# Editing an antibody Fv against a DUF551 domain-containing protein

The target was a DUF551 domain-containing protein: MQILINALDKIKKEISPASSLYDRGWNDALEKAKECFTSYNPVIEWIPTELMLPPEPDEDVDIEELPQYTVTIKGAEWPTSLRYIGNGEWADVGVGREIKYTVSAWMPMPEAYKEN

The starting Fv, with VH and VL each numbered sequentially, was: VH: EVQLEESGPELVKPGASVKISCKASGYIYPPSVANWLRQKPGQGLEWIGWVFNDQKGYNEKFKDKATLTADTSSSIVYMHLSSLTSDDNAVYFCTRNDRPVSLAYWGEGTLLTVSS VL: DILMTQTPLSLPVSLGDQASISCRSSQSLLARHKLNALEWYLQKPGQSPTLLIYKASNRFSGVPDRFSGSGSGTDFTLKISRVEAEDLGVYYCFQFLQSPYTFGAGTKLEVK

The predicted pose of the binder on its target:
Amino acid sequence: MQILINALDKIKKEISPASSLYDRGWNDALEKAKECFTSYNPVIEWIPTELMLPPEPDEDVDIEELPQYTVTIKGAEWPTSLRYIGNGEWADVGVGREIKYTVSAWMPMPEAYKEN
Amino acid sequence: EVQLEESGPELVKPGASVKISCKASGYIYPPSVANWLRQKPGQGLEWIGWVFNDQKGYNEKFKDKATLTADTSSSIVYMHLSSLTSDDNAVYFCTRNDRPVSLAYWGEGTLLTVSS
Amino acid sequence: DILMTQTPLSLPVSLGDQASISCRSSQSLLARHKLNALEWYLQKPGQSPTLLIYKASNRFSGVPDRFSGSGSGTDFTLKISRVEAEDLGVYYCFQFLQSPYTFGAGTKLEVK
């Protein structure tokens, strides 16, 4: 959801008192598109690592306390979970530090399903 | 109930080569790193190398002795040992990691005997 | 290479005794995010090694609570509060911080 909103903001036109009706209408259409996106239940989307990485973690946080993300490892058939340890690196416990996870895309872990 | 099945004992002549296999059955949560280790009679454990997808890492001591390969579609990893001498007499173990443990599952070992 | 030095190499005990095994690494095993890349394994005669302790101090599932691990950085200890016959064998510490991954020489726990 946020990626789509950010993309729409990138194409927004600057408005001044001299701006044309076309430019104002373009921005109005972008705002309507954002409203449509936000009125739907959000769809969880893959975020390419070349587009954006997760927040940089604090170096003082224990590795098992770092957030886990759903990731696609290049060449893997199925997604898995890994921790983002910063500087473009991904890890989990029990694997030597020289092993490189080539993560092509990631997404936040959803909250567990809650029953009524 | 992950089980690692290594190929059976090998008796070979000096100068020969051998290929040892290790097949995993049961579910290991991906990604999974395979390791090979050896134990000479009456001695401790030595790490030979690891394989993960198309990546490999070797102990420099074994770089010219061992070649590791994997068939991920069948969950089998292989170790090829070349130019065998009596110094290569040992039991050879395969392992798989399982988070958070690096050597969680162990094969029963493959006894290699190089007779001269 | 990271050298792992275990002491003692042989530890004779009476059943019911407390046992303590030391492992010292030539370099710190403390990685980013407080990870001690140190594990303890037991190899019983004629068997493959089995995991006891991971991350220096965490007991693996099914390991009796008489086993405890401690230490950080370069100095690590495995303790057995009351040795039982099933605890006999060779204990190894293992580092996977960096290649080549290395084991200690082993400590043989045996009956006096």

All structures and binding changes described here were predicted by computation, not observed in experiments.

## Candidate 1: VH Tyr29→Ser, Asn97→Tyr; VL Arg32→Leu, Lys55→Tyr

Before these edits, VH Tyr29 hydrogen-bonded to target Thr80 and Ser81, and VH Asn97 made little contact. VL Arg32 formed salt bridges with target Glu59 and Glu89, as VL Lys55 did with target Glu64.

Put simply, the edits made predicted binding much weaker, and the starting design remained the incumbent. The candidate could not be placed reliably on the target, though removing two positive charges that faced glutamates was a plausible cause.

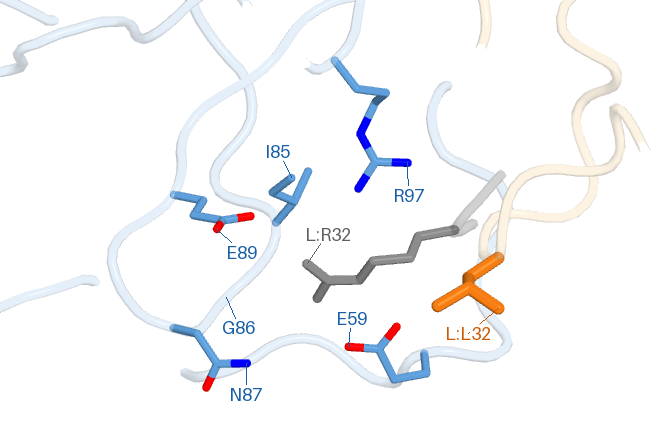
VL Arg32→Leu, overlaid on the incumbent's pose near target Glu59 and Glu89, with the old side chain gray, the new one orange and target residues blue. The close-ups each come from a single predicted structure, whose polar contacts are dashed; a bond that most other predictions lack is treated as absent in the text.

## Candidate 2: VH Pro31→Ser

VH Pro31 rested against target Ile73, Thr80 and Tyr101. When serine was tried, modelled binding rose, and this candidate became the incumbent.

The serine hydrogen-bonded to target Asp92 and, through its backbone, to target Tyr101. Proline has neither a hydroxyl nor a backbone NH, so serine's polar groups probably outweighed the hydrogen bonds lost at VH Tyr29 and Pro30.

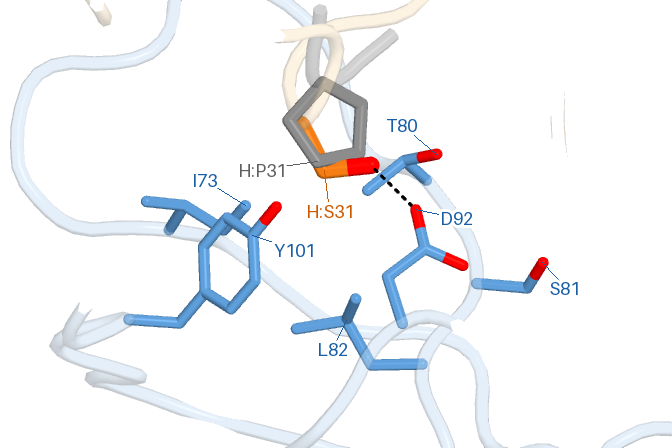
VH Pro31→Ser among target Ile73, Thr80, Asp92 and Tyr101.

## Candidate 3: VH Phe52→Leu, Pro100→Glu; VL Asn58→Arg, Leu97→Met

VH Phe52 and Pro100 touched target Tyr101 and Val93, respectively. VL Leu97 lay against target Arg97, while VL Asn58 had no stable partner. The variant's affinity was estimated to be higher than the incumbent's, and all four edits were carried forward.

VL Arg58 formed a salt bridge with target Glu64, and VH Asn97 and Arg99 gained hydrogen bonds to the target backbone around Gly94. VH Leu52 and VL Met97 kept their predecessors' packing partners. The gains may have offset placing VH Glu100 near the like-charged target Glu64, but no single edit could be credited.

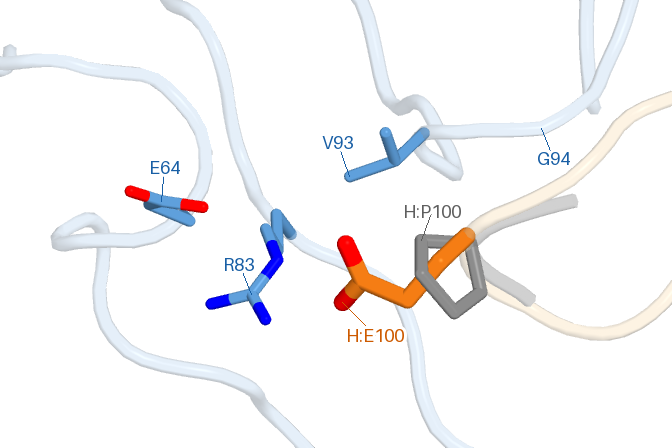
VH Pro100→Glu near target Glu64, Arg83 and Val93.

## Candidate 4: VL Lys55→Tyr

VL Lys55 formed a salt bridge with target Glu64. Carrying tyrosine instead, the binder was expected to attach less firmly, and the edit was dropped.

The ring lay against target Glu64 and Val93, but this packing apparently could not replace the charge pair, even with VL Arg58 present.

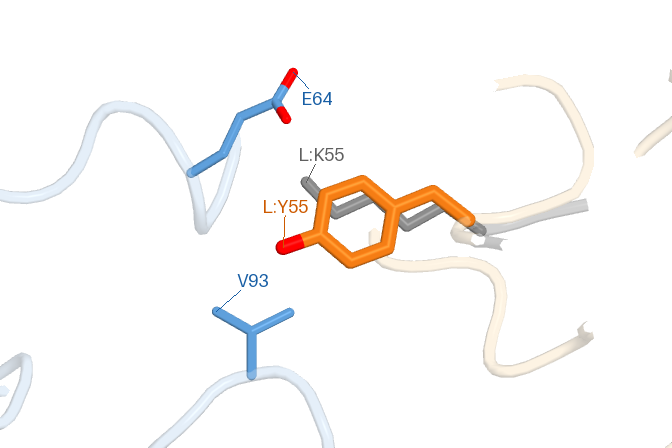
VL Lys55→Tyr beside target Glu64 and Val93.

## Candidate 5: VH Ser31→Tyr, Ser102→His; VL Arg32→Glu, Ser99→Lys

VH Ser31 contacted target Tyr101, VL Arg32 paired with target Glu59 and Glu89, and the other two serines only grazed the target. For these edits, computed binding was lower, and the incumbent stood.

All three serine replacements found new packing, but VL Glu32 sat close to target Glu89. Turning attraction into repulsion probably cost more than the larger side chains gained.

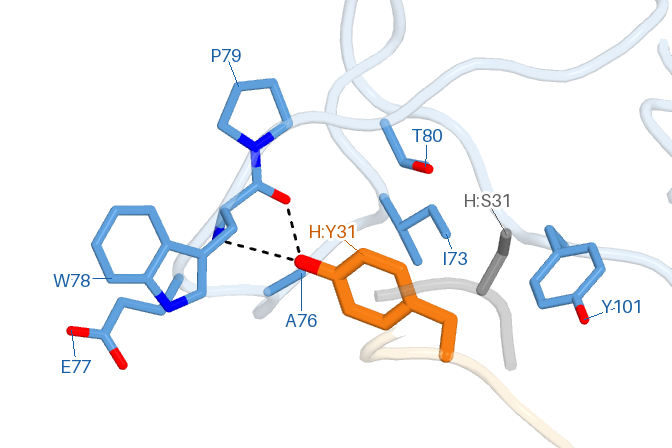
VH Ser31→Tyr among target Ile73, Ala76, Trp78 and Thr80.

## Candidate 6: VH Leu52→Ile

VH Leu52 leaned on target Tyr101. In short, isoleucine left the binder predicted to stick about as tightly as before, and leucine was retained.

Isoleucine reached both target Tyr101 and Ile99, while VH Val33 lost contact with the latter and VL Lys34 lost packing against target Asp60. Contact seemed to have been redistributed with no net gain.

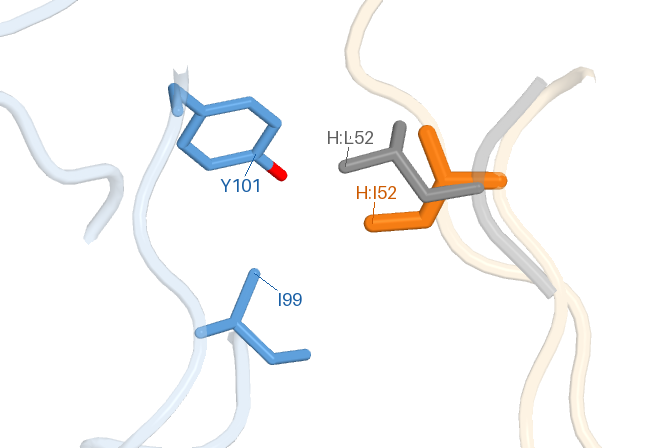
VH Leu52→Ile beside target Ile99 and Tyr101.

## Candidate 7: VH Val101→Leu

VH Val101 only brushed target Gly94. Leucine was tried and modelled binding dropped, so valine stayed.

Leucine made no closer contact, but VH Asn97 and Arg99 lost hydrogen bonds to the backbone of target Gly94 and Val93, respectively. The longer side chain may have disturbed the CDR-H3 loop that carried these residues.

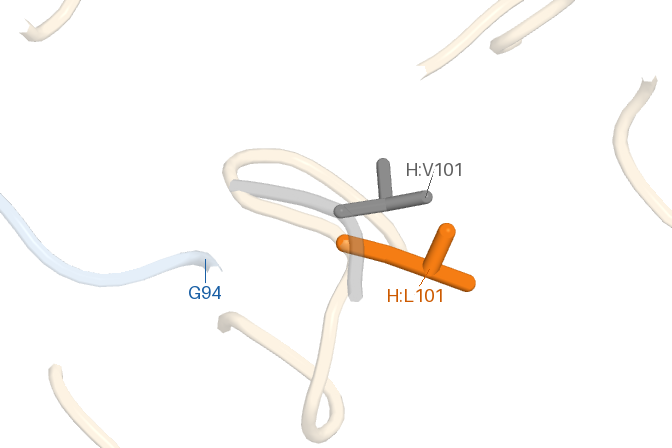
VH Val101→Leu near target Gly94.

## Candidate 8: VH Pro30→Trp; VL Arg32→His, His33→Glu, Arg58→Lys

VH Pro30 touched target Ala76, Trp78 and Thr80, and both VL arginines formed salt bridges. VL His33 nestled among target Pro57, Glu59, Ile63, Leu66 and Ile85, hydrogen-bonding to the surrounding backbone. The variant's affinity was estimated to be far below the incumbent's, and it was discarded.

No dependable bound structure emerged to explain this. Losing a positive charge and adding a negative one beside an acidic target loop may have contributed.

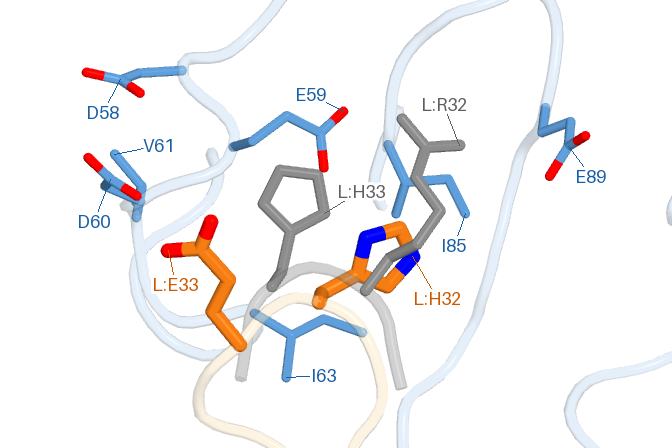
VL His33→Glu and Arg32→His, overlaid on the incumbent's pose near target Glu59, Ile63, Ile85 and Glu89.

## Candidate 9: VH Pro30→Leu, Ser31→Arg, Arg99→His, Glu100→Tyr

VH Pro30 and Ser31 touched target residues including Trp78 and Tyr101. VH Arg99 bonded to target Thr80, Ser81 and Asp92, and VH Glu100 lay near target Glu64. With these edits, the binder was expected to hold less firmly, and none was kept.

VH Arg31 took over the salt bridge to target Asp92, and VH Tyr100 replaced a like-charge approach with packing. However, VH His99 kept only backbone hydrogen bonds and VH Leu30 made little contact, losses that probably dominated.

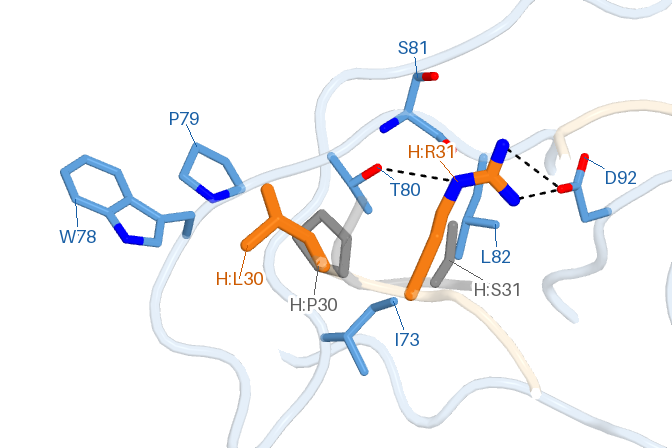
VH Ser31→Arg and Pro30→Leu near target Trp78, Thr80, Ser81 and Asp92.

## Candidate 10: VH Asp54→Trp, Arg99→Leu; VL Met97→Tyr, Tyr101→Gln

VH Asp54 skimmed target Lys74 and Gly75, while VH Arg99 held its polar network around target Asp92. VL Met97 touched target Arg97, and VL Tyr101 hydrogen-bonded to target Glu98. For this set, predicted binding was far lower, leaving the incumbent in place.

VH Trp54 and VL Tyr97 both made packing contacts, but VH Leu99 retained only backbone bonding, and VL Gln101 scarcely reached target Glu98. Added aromatic surface seemingly could not replace the lost polar anchors.

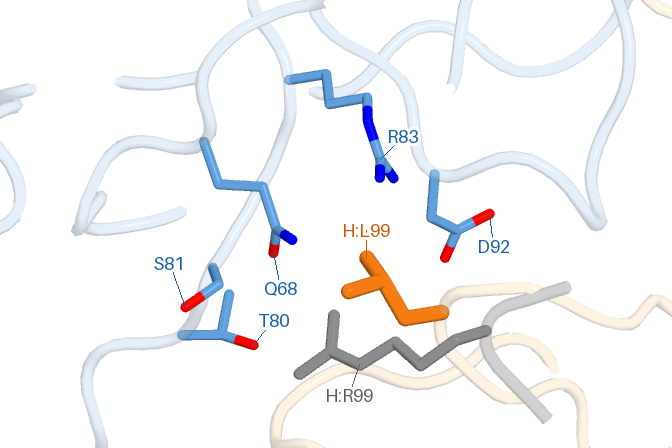
VH Arg99→Leu near target Thr80, Ser81 and Asp92.

## Candidate 11: VH Ser31→Gln, Leu52→Ala; VL Phe96→Glu, Tyr101→Phe

VH Ser31 and Leu52 both touched target Tyr101, while VL Phe96 and Tyr101 lined the target loop from Val95 to Glu98. Put simply, the edits greatly loosened the predicted grip and were rejected.

VH Gln31 gained hydrogen bonds, but VH Ala52 lost contact, VL Glu96 only skimmed the loop, and VL Phe101 lacked the hydroxyl to bond with target Glu98. VH Trp50 also lost its bond to that glutamate. A weakened hold on this loop was a likely cause.

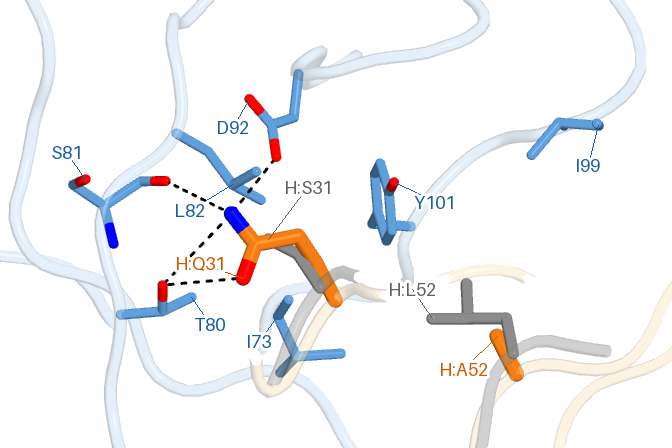
VH Ser31→Gln and Leu52→Ala near target Thr80, Asp92, Ile99 and Tyr101.

## Candidate 12: VL Arg32→Ser, His33→Ile, Met97→Gln, Gln98→Phe

VL Arg32 and His33 engaged the region around target Glu59 and Ile85. VL Met97 touched target Arg97, and VL Gln98 had no lasting contact. When these edits were tried, modelled binding fell sharply, and the incumbent stood.

VL Ser32 formed no salt bridges, VL Ile33 held only target Ile63, and the other two replacements found no partner. Dismantling the CDR-L1 network probably explained much of the fall.

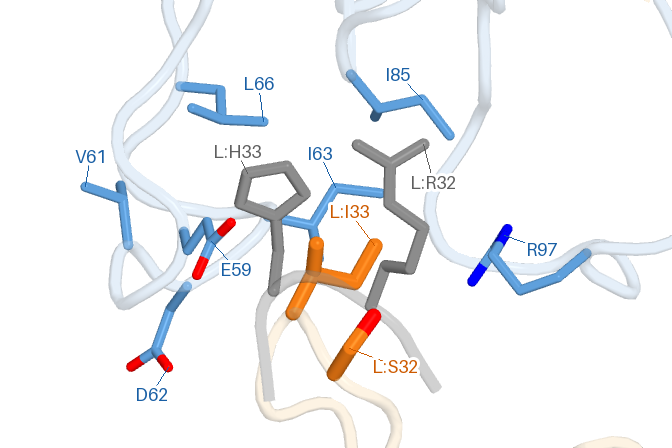
VL His33→Ile and Arg32→Ser near target Glu59, Ile63 and Ile85.

## Candidate 13: VH Leu52→Phe, Glu100→Pro; VL Leu30→Val, Arg58→Asn

Three of these edits restored starting residues. VH Leu52 touched target Tyr101, VH Glu100 and VL Arg58 faced target Glu64, and VL Leu30 had no stable contact. Affinity was estimated to be lower than the incumbent's, so the candidate was set aside.

VH Phe52 and Pro100 made packing contacts, but the VL Arg58 salt bridge vanished, along with CDR-H3 hydrogen bonds to target Val93 and Gly94. This mirrored candidate 3 and suggested that those polar contacts mattered as a group.

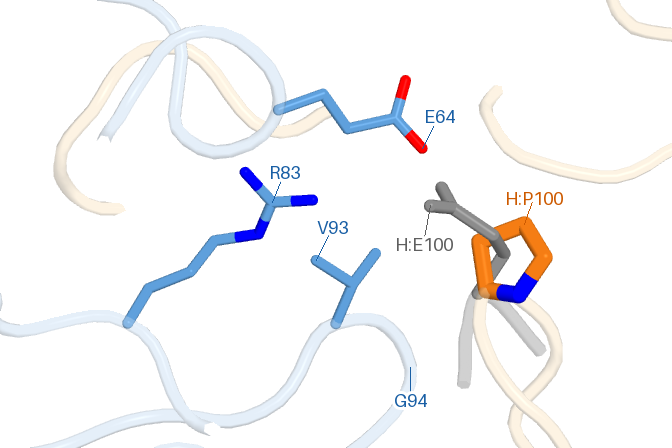
VH Glu100→Pro near target Glu64, Val93 and Gly94.

## Candidate 14: VH Val33→Tyr; VL Arg32→Gln, Leu35→Ile, Arg58→Ser

VH Val33 touched target Val95 and Ile99, VL Leu35 touched target Ile63, Val93 and Arg97, and both VL arginines paired with target glutamates. Carrying these edits, the binder was predicted to attach far less firmly, and they were dropped.

VL Gln32 and Ser58 formed no salt bridges, VH Tyr33 kept only target Ile99, and VL Ile35 kept only target Ile63. Lost charge pairing and poorer fit probably compounded each other.

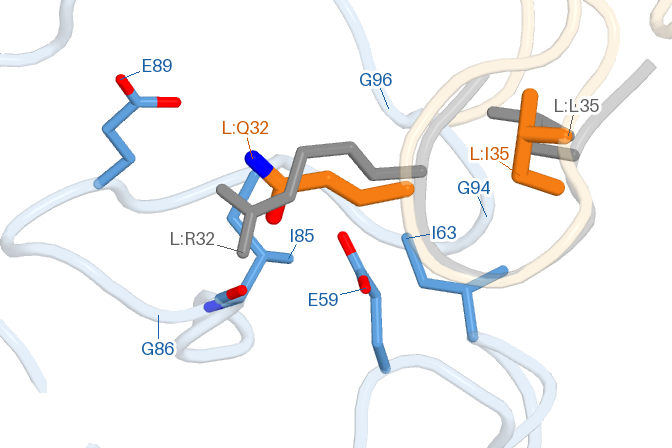
VL Arg32→Gln and Leu35→Ile near target Glu59, Ile63 and Glu89.

## Candidate 15: VH Asn53→Tyr; VL Arg32→Lys, His33→Lys, Lys55→Tyr

VH Asn53 touched target Gly75, VL Arg32 and His33 held the target's Glu59 region, and VL Lys55 paired with target Glu64. For this combination, computed binding was much lower, and the incumbent remained.

The binder shifted on the target. Both tyrosines found packing, but VL Lys32 had no stable partner, and VL Lys33 bonded only to the backbone of target Val61. Positive charge alone apparently did not reproduce the geometry of arginine and histidine, although VL Lys55→Tyr had also been unfavorable by itself.

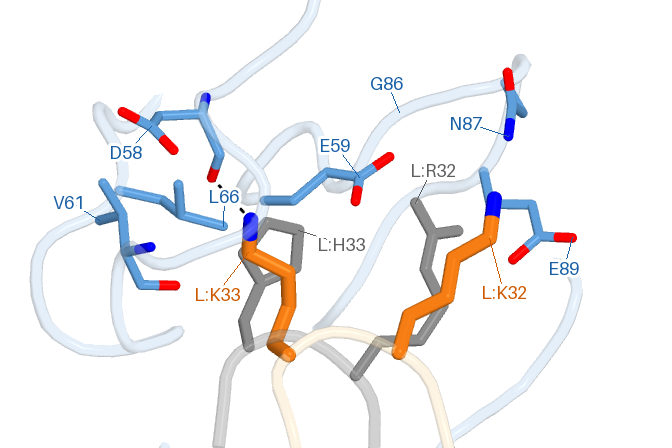
VL His33→Lys and Arg32→Lys near target Glu59, Val61 and Glu89.

## The final design

Candidate 3 was the best design, carrying VH Pro31→Ser, Phe52→Leu and Pro100→Glu with VL Asn58→Arg and Leu97→Met. Its predicted binding was far better than the starting design's, with moderate confidence in the modelled interface.

Its sequence was: VH: EVQLEESGPELVKPGASVKISCKASGYIYPSSVANWLRQKPGQGLEWIGWVLNDQKGYNEKFKDKATLTADTSSSIVYMHLSSLTSDDNAVYFCTRNDREVSLAYWGEGTLLTVSS VL: DILMTQTPLSLPVSLGDQASISCRSSQSLLARHKLNALEWYLQKPGQSPTLLIYKASRRFSGVPDRFSGSGSGTDFTLKISRVEAEDLGVYYCFQFMQSPYTFGAGTKLEVK

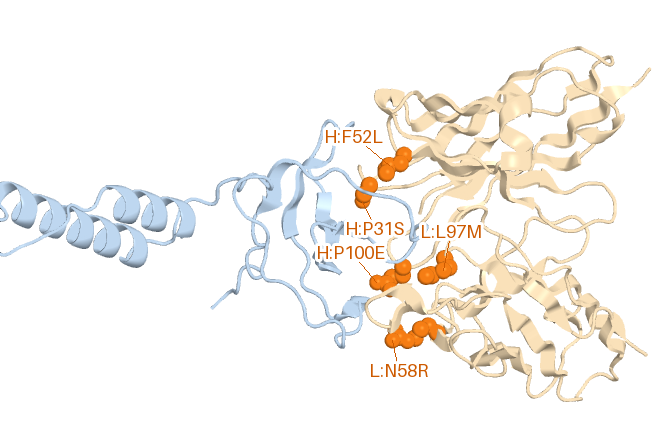
The final complex, with the target pale blue, the binder pale orange and side chains that differ from the start as orange spheres.

## What this target wanted from a binder

The predictions favored positive side chains facing the target's acidic residues: VL Arg32 at target Glu59 and Glu89, VL Lys55 and Arg58 at target Glu64, and VH Arg99 at target Asp92. Of these, only VL Lys55 was tested alone.

They also favored side chains that combined fit with hydrogen bonding: serine at VH 31, histidine at VL 33 and tyrosine at VL 101. Hydrophobic VH Val33, VL Leu35 and VL Phe96 covered the target loop from Val93 to Ile99, while leucine and isoleucine served about equally at VH 52.

The predictions disfavored candidates that neutralized or reversed the paired charges, replaced VL His33, or lengthened VH Val101 to leucine. Extra packing from larger side chains did not rescue designs that had lost these polar anchors.